Target, a bacterial 2OG-Fe(II) oxygenase: MSITVGLGDDITLAFGVPLLLRAMPEAAEVNPGLARAILAREAQGKGVNKSNSGGWHSEESLMVWPEPEIQTLRGWIDAAIQSICRLPYRQSPQAVDIAYRATGWANVNRHGHYNNLHIHAGSHWAVVYYVAVGKEEPGHPLNGQLELRDPRPAAGHGRLPGFMFGRAITVRPQPGLLVVFPAWLEHWVHPFYGRGERISIAVNIDITRFDVRQPAGGPAPA

Starting nanobody, numbered sequentially along the chain: QVQLVETGGGLVQAGGSLRLSCVASGGTFIIFSMGWFRQAPGKERDFVAGIGWALGNTYYQDSVKGRFTISRDNAKNTVYLQMNSLKPEDTAVYYCKARTFNLGPGSEAYSVWGRGTLVTVSS

Here is the predicted structure of the unmutated complex.
């Protein structure tokens, strides 16, 4: 007798949270210009106060800034949103047509700065892009990392090894890393301890049209 | 309002070549990417080739790799599809598509489609 355990027809994963992590290969060519554009605006004003504790939060107009590096970033974000929205439609990805509004800003965090636990209410997707990560000081295990929390209210009561019930996922910032997750997902940024600047771009994505072409002759599901 | 106009379709014998052009015009817009799709009679619209606008990275359906070449002229807001070694299976209406970003209120990203141009490859 042999016992083989696997994810067969009768075991399935439910209530998944989509998470996109994509390293942008041209980041080294693009990030210096993004950093210059962001730091120039920091030098011009105090920014706004949102989830940031310390640090600088730009005006939320980043997606219409004129710099050519922003045009490149817009394209990377569009490709990522086109991909993640098609996750349930792998069999017919061309049947899906997506339009969205994008509202973006920059964060500049220095030693001891962080972003409080929050969600992006009213949006469908949250995007984070890392422009610069600074130099981390040793001795801080989650130094400046993005934490995404398990959204299920009771999951922490039933923890098991290897399951993520009630646990958090942390994302270590790397220059050129693009992250997309549902805007309803609770997250925060741990304090950055180190030298230089941790520079990130955040974007809210509000889906304005999500059309799925139905095959001819078939009724739509209820 | 951004508009896409395709040109260059027509009738060609198998093994021949055609070059499609698509010009984007109208309004104040930024192009993320442009590409070509095709629809044979009774079939769904299929991706053929795409090109990113800022960096010029290209993508091709496997069945056209090595035969079709996509290119762009950013100054003219124009994308091209050079189609070589054409086969009867390439017969379709070819549509230009752009992913665009509106700089007006709301900063919206969306798709724009051309009217299409017919390519017929005879045996």
């Amino acid at each position: 007798m042999s016992i083989t355990v696997g994810l067969g027809d009768d075991i399935t994963l439910a209530f998944g949270v989509p998470l996109l992590l994509r390293a942008m290969p041209e980041a080294a060519e693009v990030n210096p210009g993004l950093a210059r554009a962001i730091l120039a605006r920091e030098a011009q004003g105090k920014g706004v106060n949102k989830s940031n504790s310390g640090g600088w939060h730009s005006e939320e107009s980043l997606m219409v800034w004129p710099e050519p590096e922003i045009q490149t970033l817009r394209g990377w974000i569009d490709a990522a949103i086109q991909s993640i929205c098609r996750l349930p439609y792998r069999q017919s990805p061309q049947a899906v047509d997506i339009a969205y509004r994008a509202t973006g800003w920059a964060n500049v965090n220095r030693h001891g700065h962080y972003n409080n636990l929050h969600i992006h209410a009213g949006s469908h997707w949250a995007v984070v892009y890392y422009v610069a990560v600074g130099k981390e000081e040793p001795g801080h295990p989650l130094n400046g990392q993005l934490e995404l929390r398990d959204p299920r209210p009771a999951a922490g009561h039933g923890r098991l090894p290897g399951f993520m019930f009630g646990r958090a996922i942390t994302v270590r910032p790397q220059p050129g890393l693009l992250v997309v997750f549902p805007a309803w997902l609770e997250h925060w940024v741990h304090p950055f301890y180190g030298r230089g600047e941790r520079i990130s771009i955040a974007v809210n994505i509000d889906i304005t049209r999500f059309d799925v072409r139905q095959p001819a002759g078939g009724p739509a599901p209820a | 309002q951004v508009q896409l106009v395709e040109t260059g379709g027509g009738l060609v014998q198998a093994g021949g070549s055609l070059r499609l052009s698509c010009v984007a015009s109208g309004g104040t817009f930024i192009i993320f990417s442009m590409g070509w799709f095709r629809q044979a009679p009774g079939k769904e619209r299929d991706f053929v080739a795409g090109i990113g606008w800022a960096l010029g990275n290209t993508y091709y359906q496997d069945s056209v790799k090595g035969r079709f070449t996509i290119s762009r002229d950013n100054a003219k807001n124009t994308v091209y599809l050079q189609m070589n070694s054409l086969k009867p299976e390439d017969t379709a209406v070819y549509y230009c598509k752009a992913r665009t970003f509106n700089l007006g209120p709301g900063s919206e990203a969306y798709s724009v489609w051309g009217r299409g141009t017919l390519v017929t490859v005879s045996s």

All structures and outcomes here are computed predictions; no binding was measured.

## Variant 1: position 108

Binder Glu108, in CDR3, hydrogen-bonds to Thr208 on a target strand. What follows from changing Glu108 to Phe?

Prediction: The variant ranks far worse than the starting design, which remains the running best. No reliable binding pose emerges. Phenylalanine cannot make that hydrogen bond, and its bulk may also fit poorly.

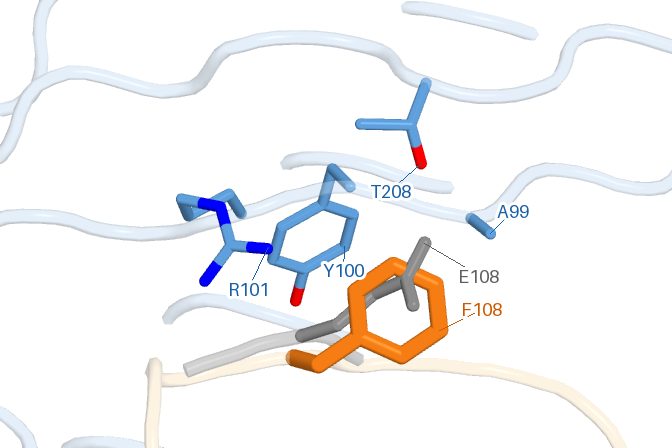
Glu108 to Phe near target Tyr100 and Thr208, with the old side chain gray, the new one orange and target residues blue. Dashes in these pictures mark polar contacts in a single prediction; the text goes by what most predictions agree on, which may be fewer bonds.

## Variant 2: positions 32 and 99

Binder Phe32, in CDR1, lies against target helix residues Arg74, Gly75 and Asp78. Arg99, in CDR3, forms a salt bridge with target Asp78, touches Gln82 and hydrogen-bonds to the Ile98 backbone. How do Phe32 to Arg and Arg99 to Lys fare together?

Prediction: The pair is strongly disfavored by the calculation, leaving the binder's placement uncertain. Target Arg74 may repel the new arginine, or lysine may bridge less well than arginine.

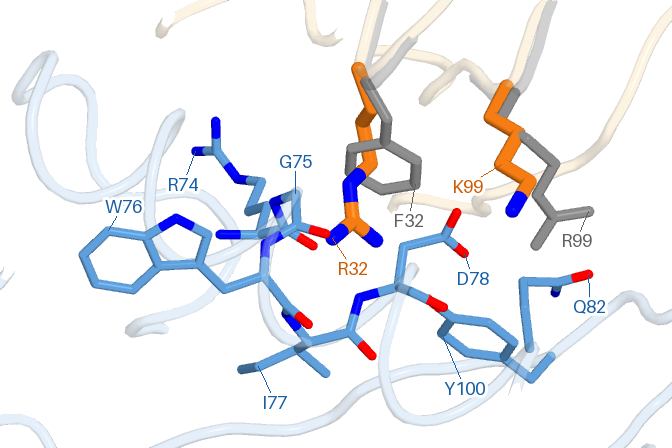
Phe32 to Arg and Arg99 to Lys, overlaid on the earlier pose near target Arg74, Asp78 and Gln82.

## Variant 3: positions 107 and 111

In CDR3, Ser107 shares a backbone hydrogen bond with target Ala102, and Ser111 hydrogen-bonds to target Asp97. What do Ser107 to Gly and Ser111 to Thr do?

Prediction: The modelled interaction gets stronger, and both substitutions enter the running best. Both bonds persist, and binder Phe101 gains contact with target Ala102. Binder Lys97 no longer sits near the like-charged target Arg86, although binder Phe37 and Glu108 lose their contacts with target Gln94 and Thr208, respectively. Glycine may ease a turn, or threonine may stabilize an extended backbone.

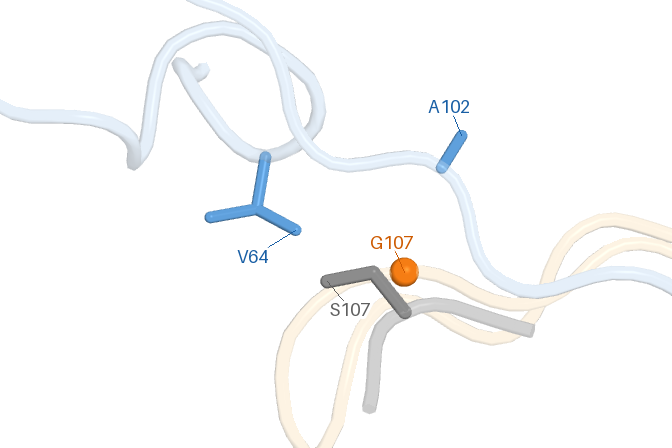
Ser107 to Gly near target Val64 and Ala102.

## Variant 4: positions 99 and 101

Binder Arg99 links target Asp78 and Ile98, while Phe101, also in CDR3, nestles against target Met63, Arg74 and Ala102. What happens with Arg99 to Ser and Phe101 to Leu?

Prediction: This combination is predicted to be very harmful and yields no dependable pose. Losing the salt bridge, the aromatic ring or both could be responsible.

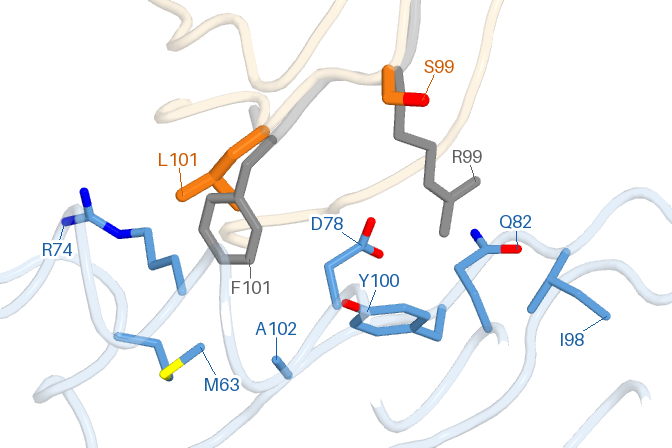
Arg99 to Ser and Phe101 to Leu, overlaid on the earlier pose near target Met63, Arg74 and Asp78.

## Variant 5: positions 109 and 110

In CDR3, Ala109 touches target Tyr100 and pairs with its backbone, while Tyr110 rests on target Ala99. How does the design respond to Ala109 to Leu and Tyr110 to Met?

Prediction: It ranks far worse, and the binder cannot be placed reliably. Leucine may crowd the paired strands, or methionine may replace the tyrosine ring poorly.

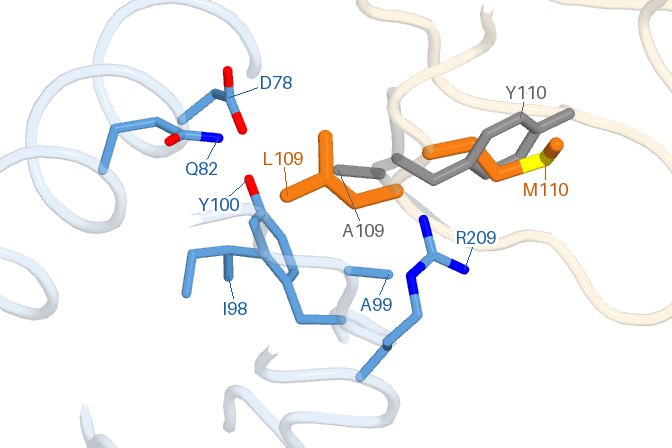
Ala109 to Leu and Tyr110 to Met, overlaid on the earlier pose near target Ala99 and Tyr100.

## Variant 6: positions 101 and 107

Binder Phe101 contacts target Met63, Arg74 and Ala102, and binder Gly107 bonds to the Ala102 backbone. What comes of Phe101 to Met with Gly107 to Asn?

Prediction: The modelled interaction gets much weaker. The methionine only grazes target Met63 and Arg74, and the asparagine loses the backbone bond, while binder Ile30 and Ala54 shift their helix contacts. Either substitution could have loosened CDR3.

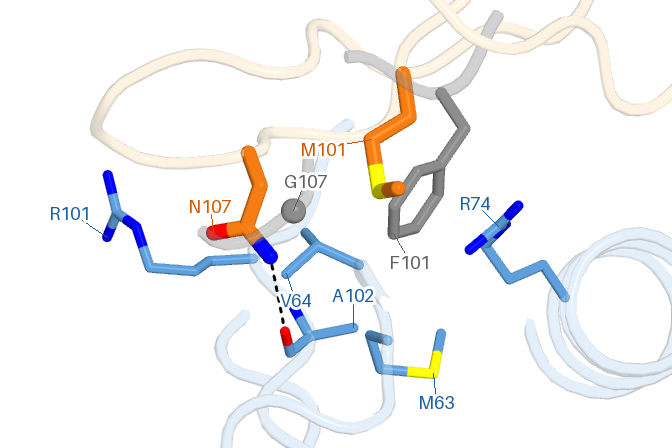
Gly107 to Asn and Phe101 to Met near target Met63, Arg74 and Ala102.

## Variant 7: positions 32 and 106

Binder Phe32 covers target Arg74, Gly75 and Asp78, whereas Gly106, in CDR3, just brushes target Val64, Arg101 and Ala102. Where do Phe32 to Tyr and Gly106 to Ala leave the design?

Prediction: It ranks far worse. The tyrosine adds a hydrogen bond to the target Arg74 backbone and the alanine meets target Arg101, but binder Phe101 loses target Ala102. The loop may need glycine's flexibility, though the contacts do not clearly explain so large a drop.

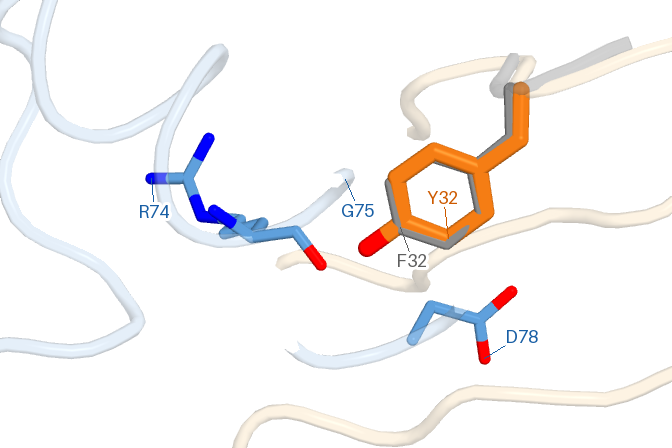
Phe32 to Tyr near target Arg74, Gly75 and Asp78.

## Variant 8: positions 30 and 52

Ile30, in CDR1, leans on target Gln71, while Gly52, in CDR2, has no consistent target contact. What is the effect of Ile30 to Val and Gly52 to Lys?

Prediction: The pair is predicted to be advantageous, and the variant becomes the running best. Valine still touches target Gln71 and lysine finds no regular partner, so the contacts leave the gain unexplained.

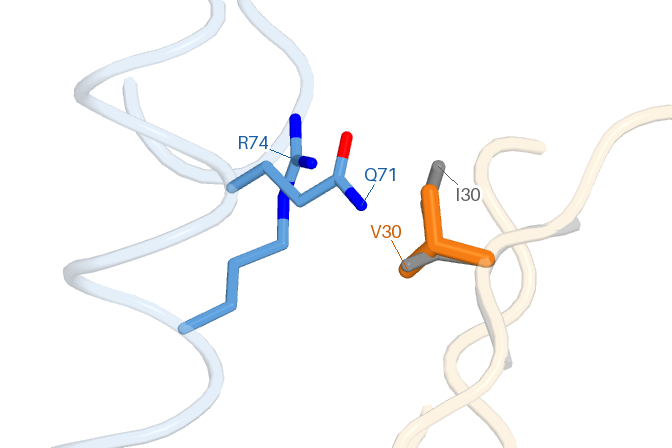
Ile30 to Val near target Gln71 and Arg74.

## Variant 9: position 32

Binder Phe32 still sits on target Arg74, Gly75 and Asp78. What does Phe32 to Leu do alone?

Prediction: Leucine is favored by the calculation and joins the running best. It keeps the same partners, while in CDR2, Ala54 and Leu55 gain contact with target Thr72, and Leu55 also with target Glu26. A smaller hydrophobic side chain may let the neighboring loop settle against the helix.

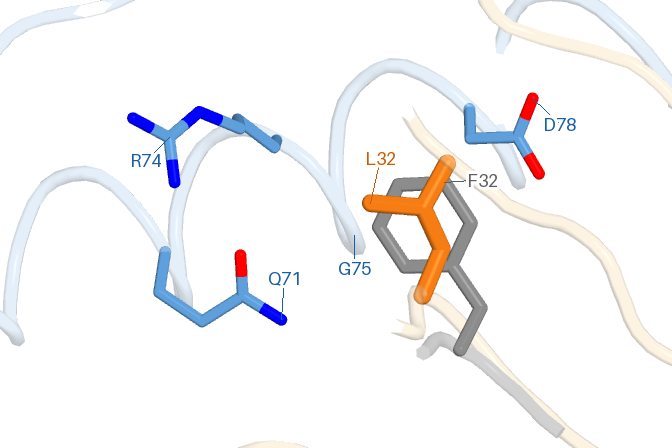
Phe32 to Leu near target Arg74, Gly75 and Asp78.

## Variant 10: positions 101 and 111

Binder Phe101 fits among target Met63, Arg74 and Ala102, and binder Thr111 hydrogen-bonds to target Asp97. How do Phe101 to Ala and Thr111 to Ile fare?

Prediction: Together they are predicted to be severely damaging, with no trustworthy pose. Alanine removes the ring and isoleucine the hydroxyl, and either loss might destabilize the interface.

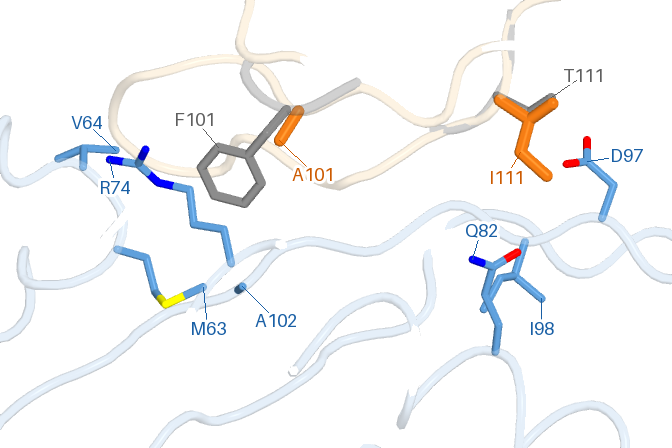
Thr111 to Ile and Phe101 to Ala, overlaid on the earlier pose near target Met63, Arg74 and Asp97.

## Variant 11: position 102

Binder Asn102, in CDR3, makes no lasting contact with the target. What results from Asn102 to Leu?

Prediction: The substitution is predicted to be tolerated, ranking about the same, and is not carried forward. Leucine has no stable target partner either, which probably explains the indifference.

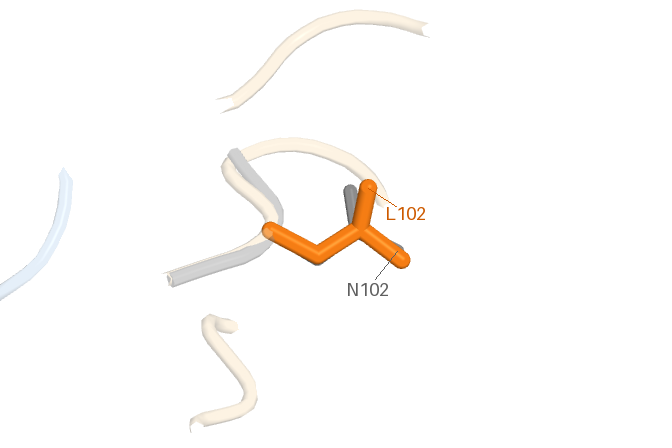
Asn102 to Leu, with no target residue close enough to draw.

## Variant 12: position 109

Binder Ala109 lies against target Tyr100, their backbones hydrogen-bonded. What happens with Ala109 to Tyr?

Prediction: The variant ranks worse. Tyrosine keeps those interactions, reaches target Met63, Arg74, Asp78 and Ala102, and bonds to the Arg74 backbone. However, binder Ala54 and Leu55 lose target Thr72, and binder Arg99 shifts its packing from target Gln82 to Asp78. The ring may win its contacts by displacing other parts of the binder.

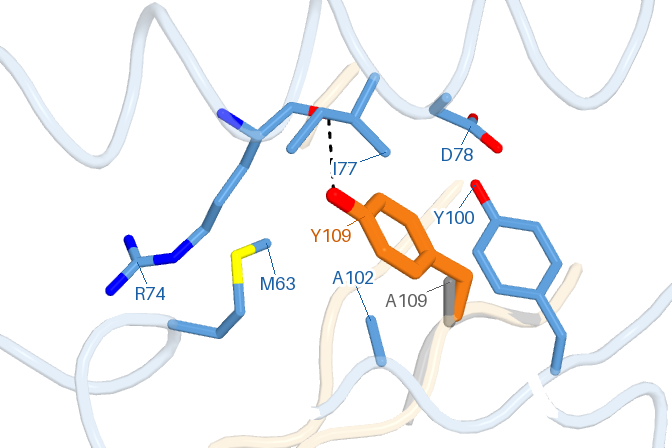
Ala109 to Tyr near target Met63, Arg74, Asp78 and Tyr100.

## Variant 13: positions 101 and 109

Binder Phe101 meets target Met63, Arg74 and Ala102, and binder Ala109 pairs with target Tyr100. What follows from Phe101 to Lys and Ala109 to Met?

Prediction: The calculation strongly disfavors the pair and finds no convincing pose. Lysine would bring positive charge beside target Arg74, and methionine may be too bulky for the alanine's place.

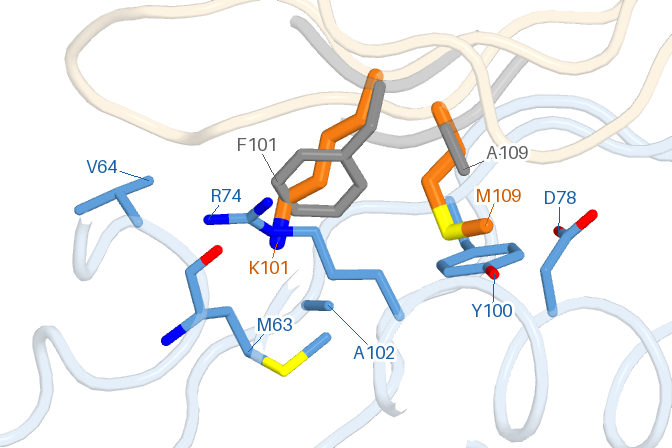
Phe101 to Lys and Ala109 to Met, overlaid on the earlier pose near target Met63, Arg74 and Tyr100.

## Variant 14: position 32

Binder Leu32 rests against target Arg74, Gly75 and Asp78. How does Leu32 to Glu compare?

Prediction: The modelled interaction gets much weaker, even though glutamate forms a salt bridge with target Arg74 and bonds to the Gly75 backbone. Packing against target Gly75 and Asp78 disappears. Stripping water from a carboxylate near the acidic Asp78 probably costs more than the new bonds return.

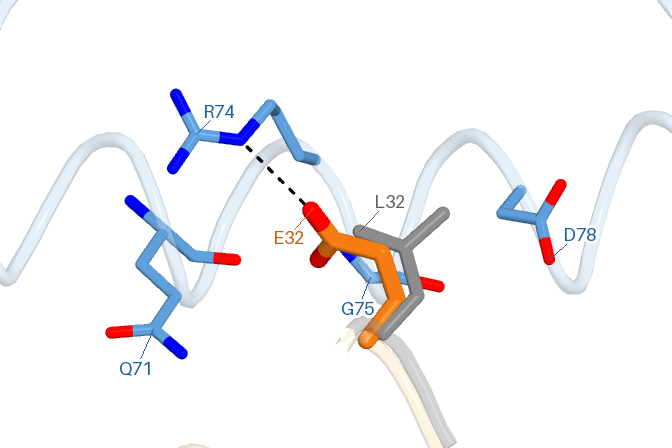
Leu32 to Glu near target Arg74, Gly75 and Asp78.

## Variant 15: position 99

Binder Arg99 pairs its charge with target Asp78, touches Gln82 and bonds to the Ile98 backbone. What does Arg99 to Gln do?

Prediction: It is predicted to be harmful, so arginine stays. Glutamine hydrogen-bonds to target Asp78 but lacks the salt bridge and arginine's other contacts. Binder Thr111 loses its bond to target Asp97, while binder Tyr110 gains contact with target Ala99. Arginine's charge and reach both seem to matter.

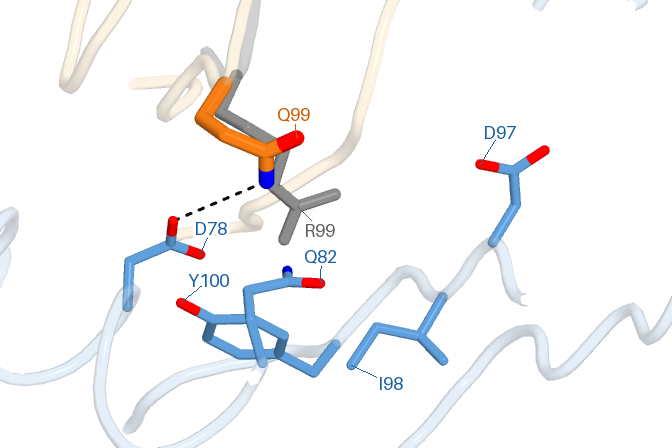
Arg99 to Gln near target Asp78, Gln82 and Ile98.

## What the predictions favor

The overall best is variant 9, which combines Ile30 to Val, Phe32 to Leu, Gly52 to Lys, Ser107 to Gly and Ser111 to Thr. It ranks far better than the start, and its interface is confidently predicted.

Final sequence: QVQLVETGGGLVQAGGSLRLSCVASGGTFVILSMGWFRQAPGKERDFVAGIKWALGNTYYQDSVKGRFTISRDNAKNTVYLQMNSLKPEDTAVYYCKARTFNLGPGGEAYTVWGRGTLVTVSS

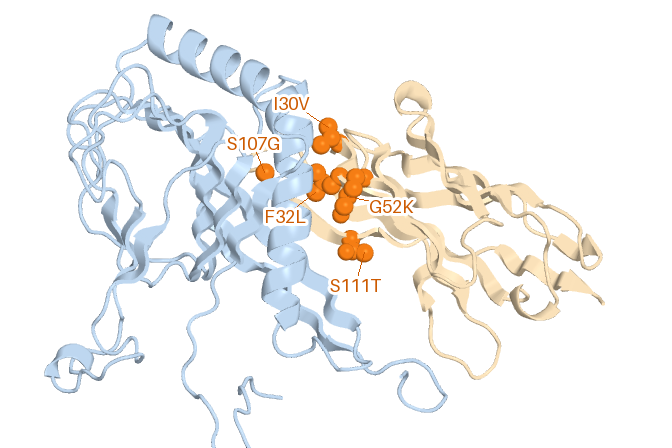
The final complex, with the target pale blue, the binder pale orange and side chains that differ from the start as orange spheres.

The predictions favor a CDR3 that pairs its backbone with target Tyr100 and Ala102 through small residues, Gly107 and Ala109. Polar side chains flank this pairing: binder Glu108 for target Thr208, and binder Thr111 for target Asp97. Binder position 99 prefers arginine for target Asp78. Position 101 appears to prefer phenylalanine against target Met63 and Arg74, although it was never changed alone.

Along the target helix, the predictions favor a moderately sized hydrophobic residue at binder position 32, supported by Val30, Ala54 and Leu55. They argue against charge at binder position 32, bulk at 109 and shorter side chains at 99. Extra contacts at one position do not ensure stronger predicted binding when packing is lost nearby.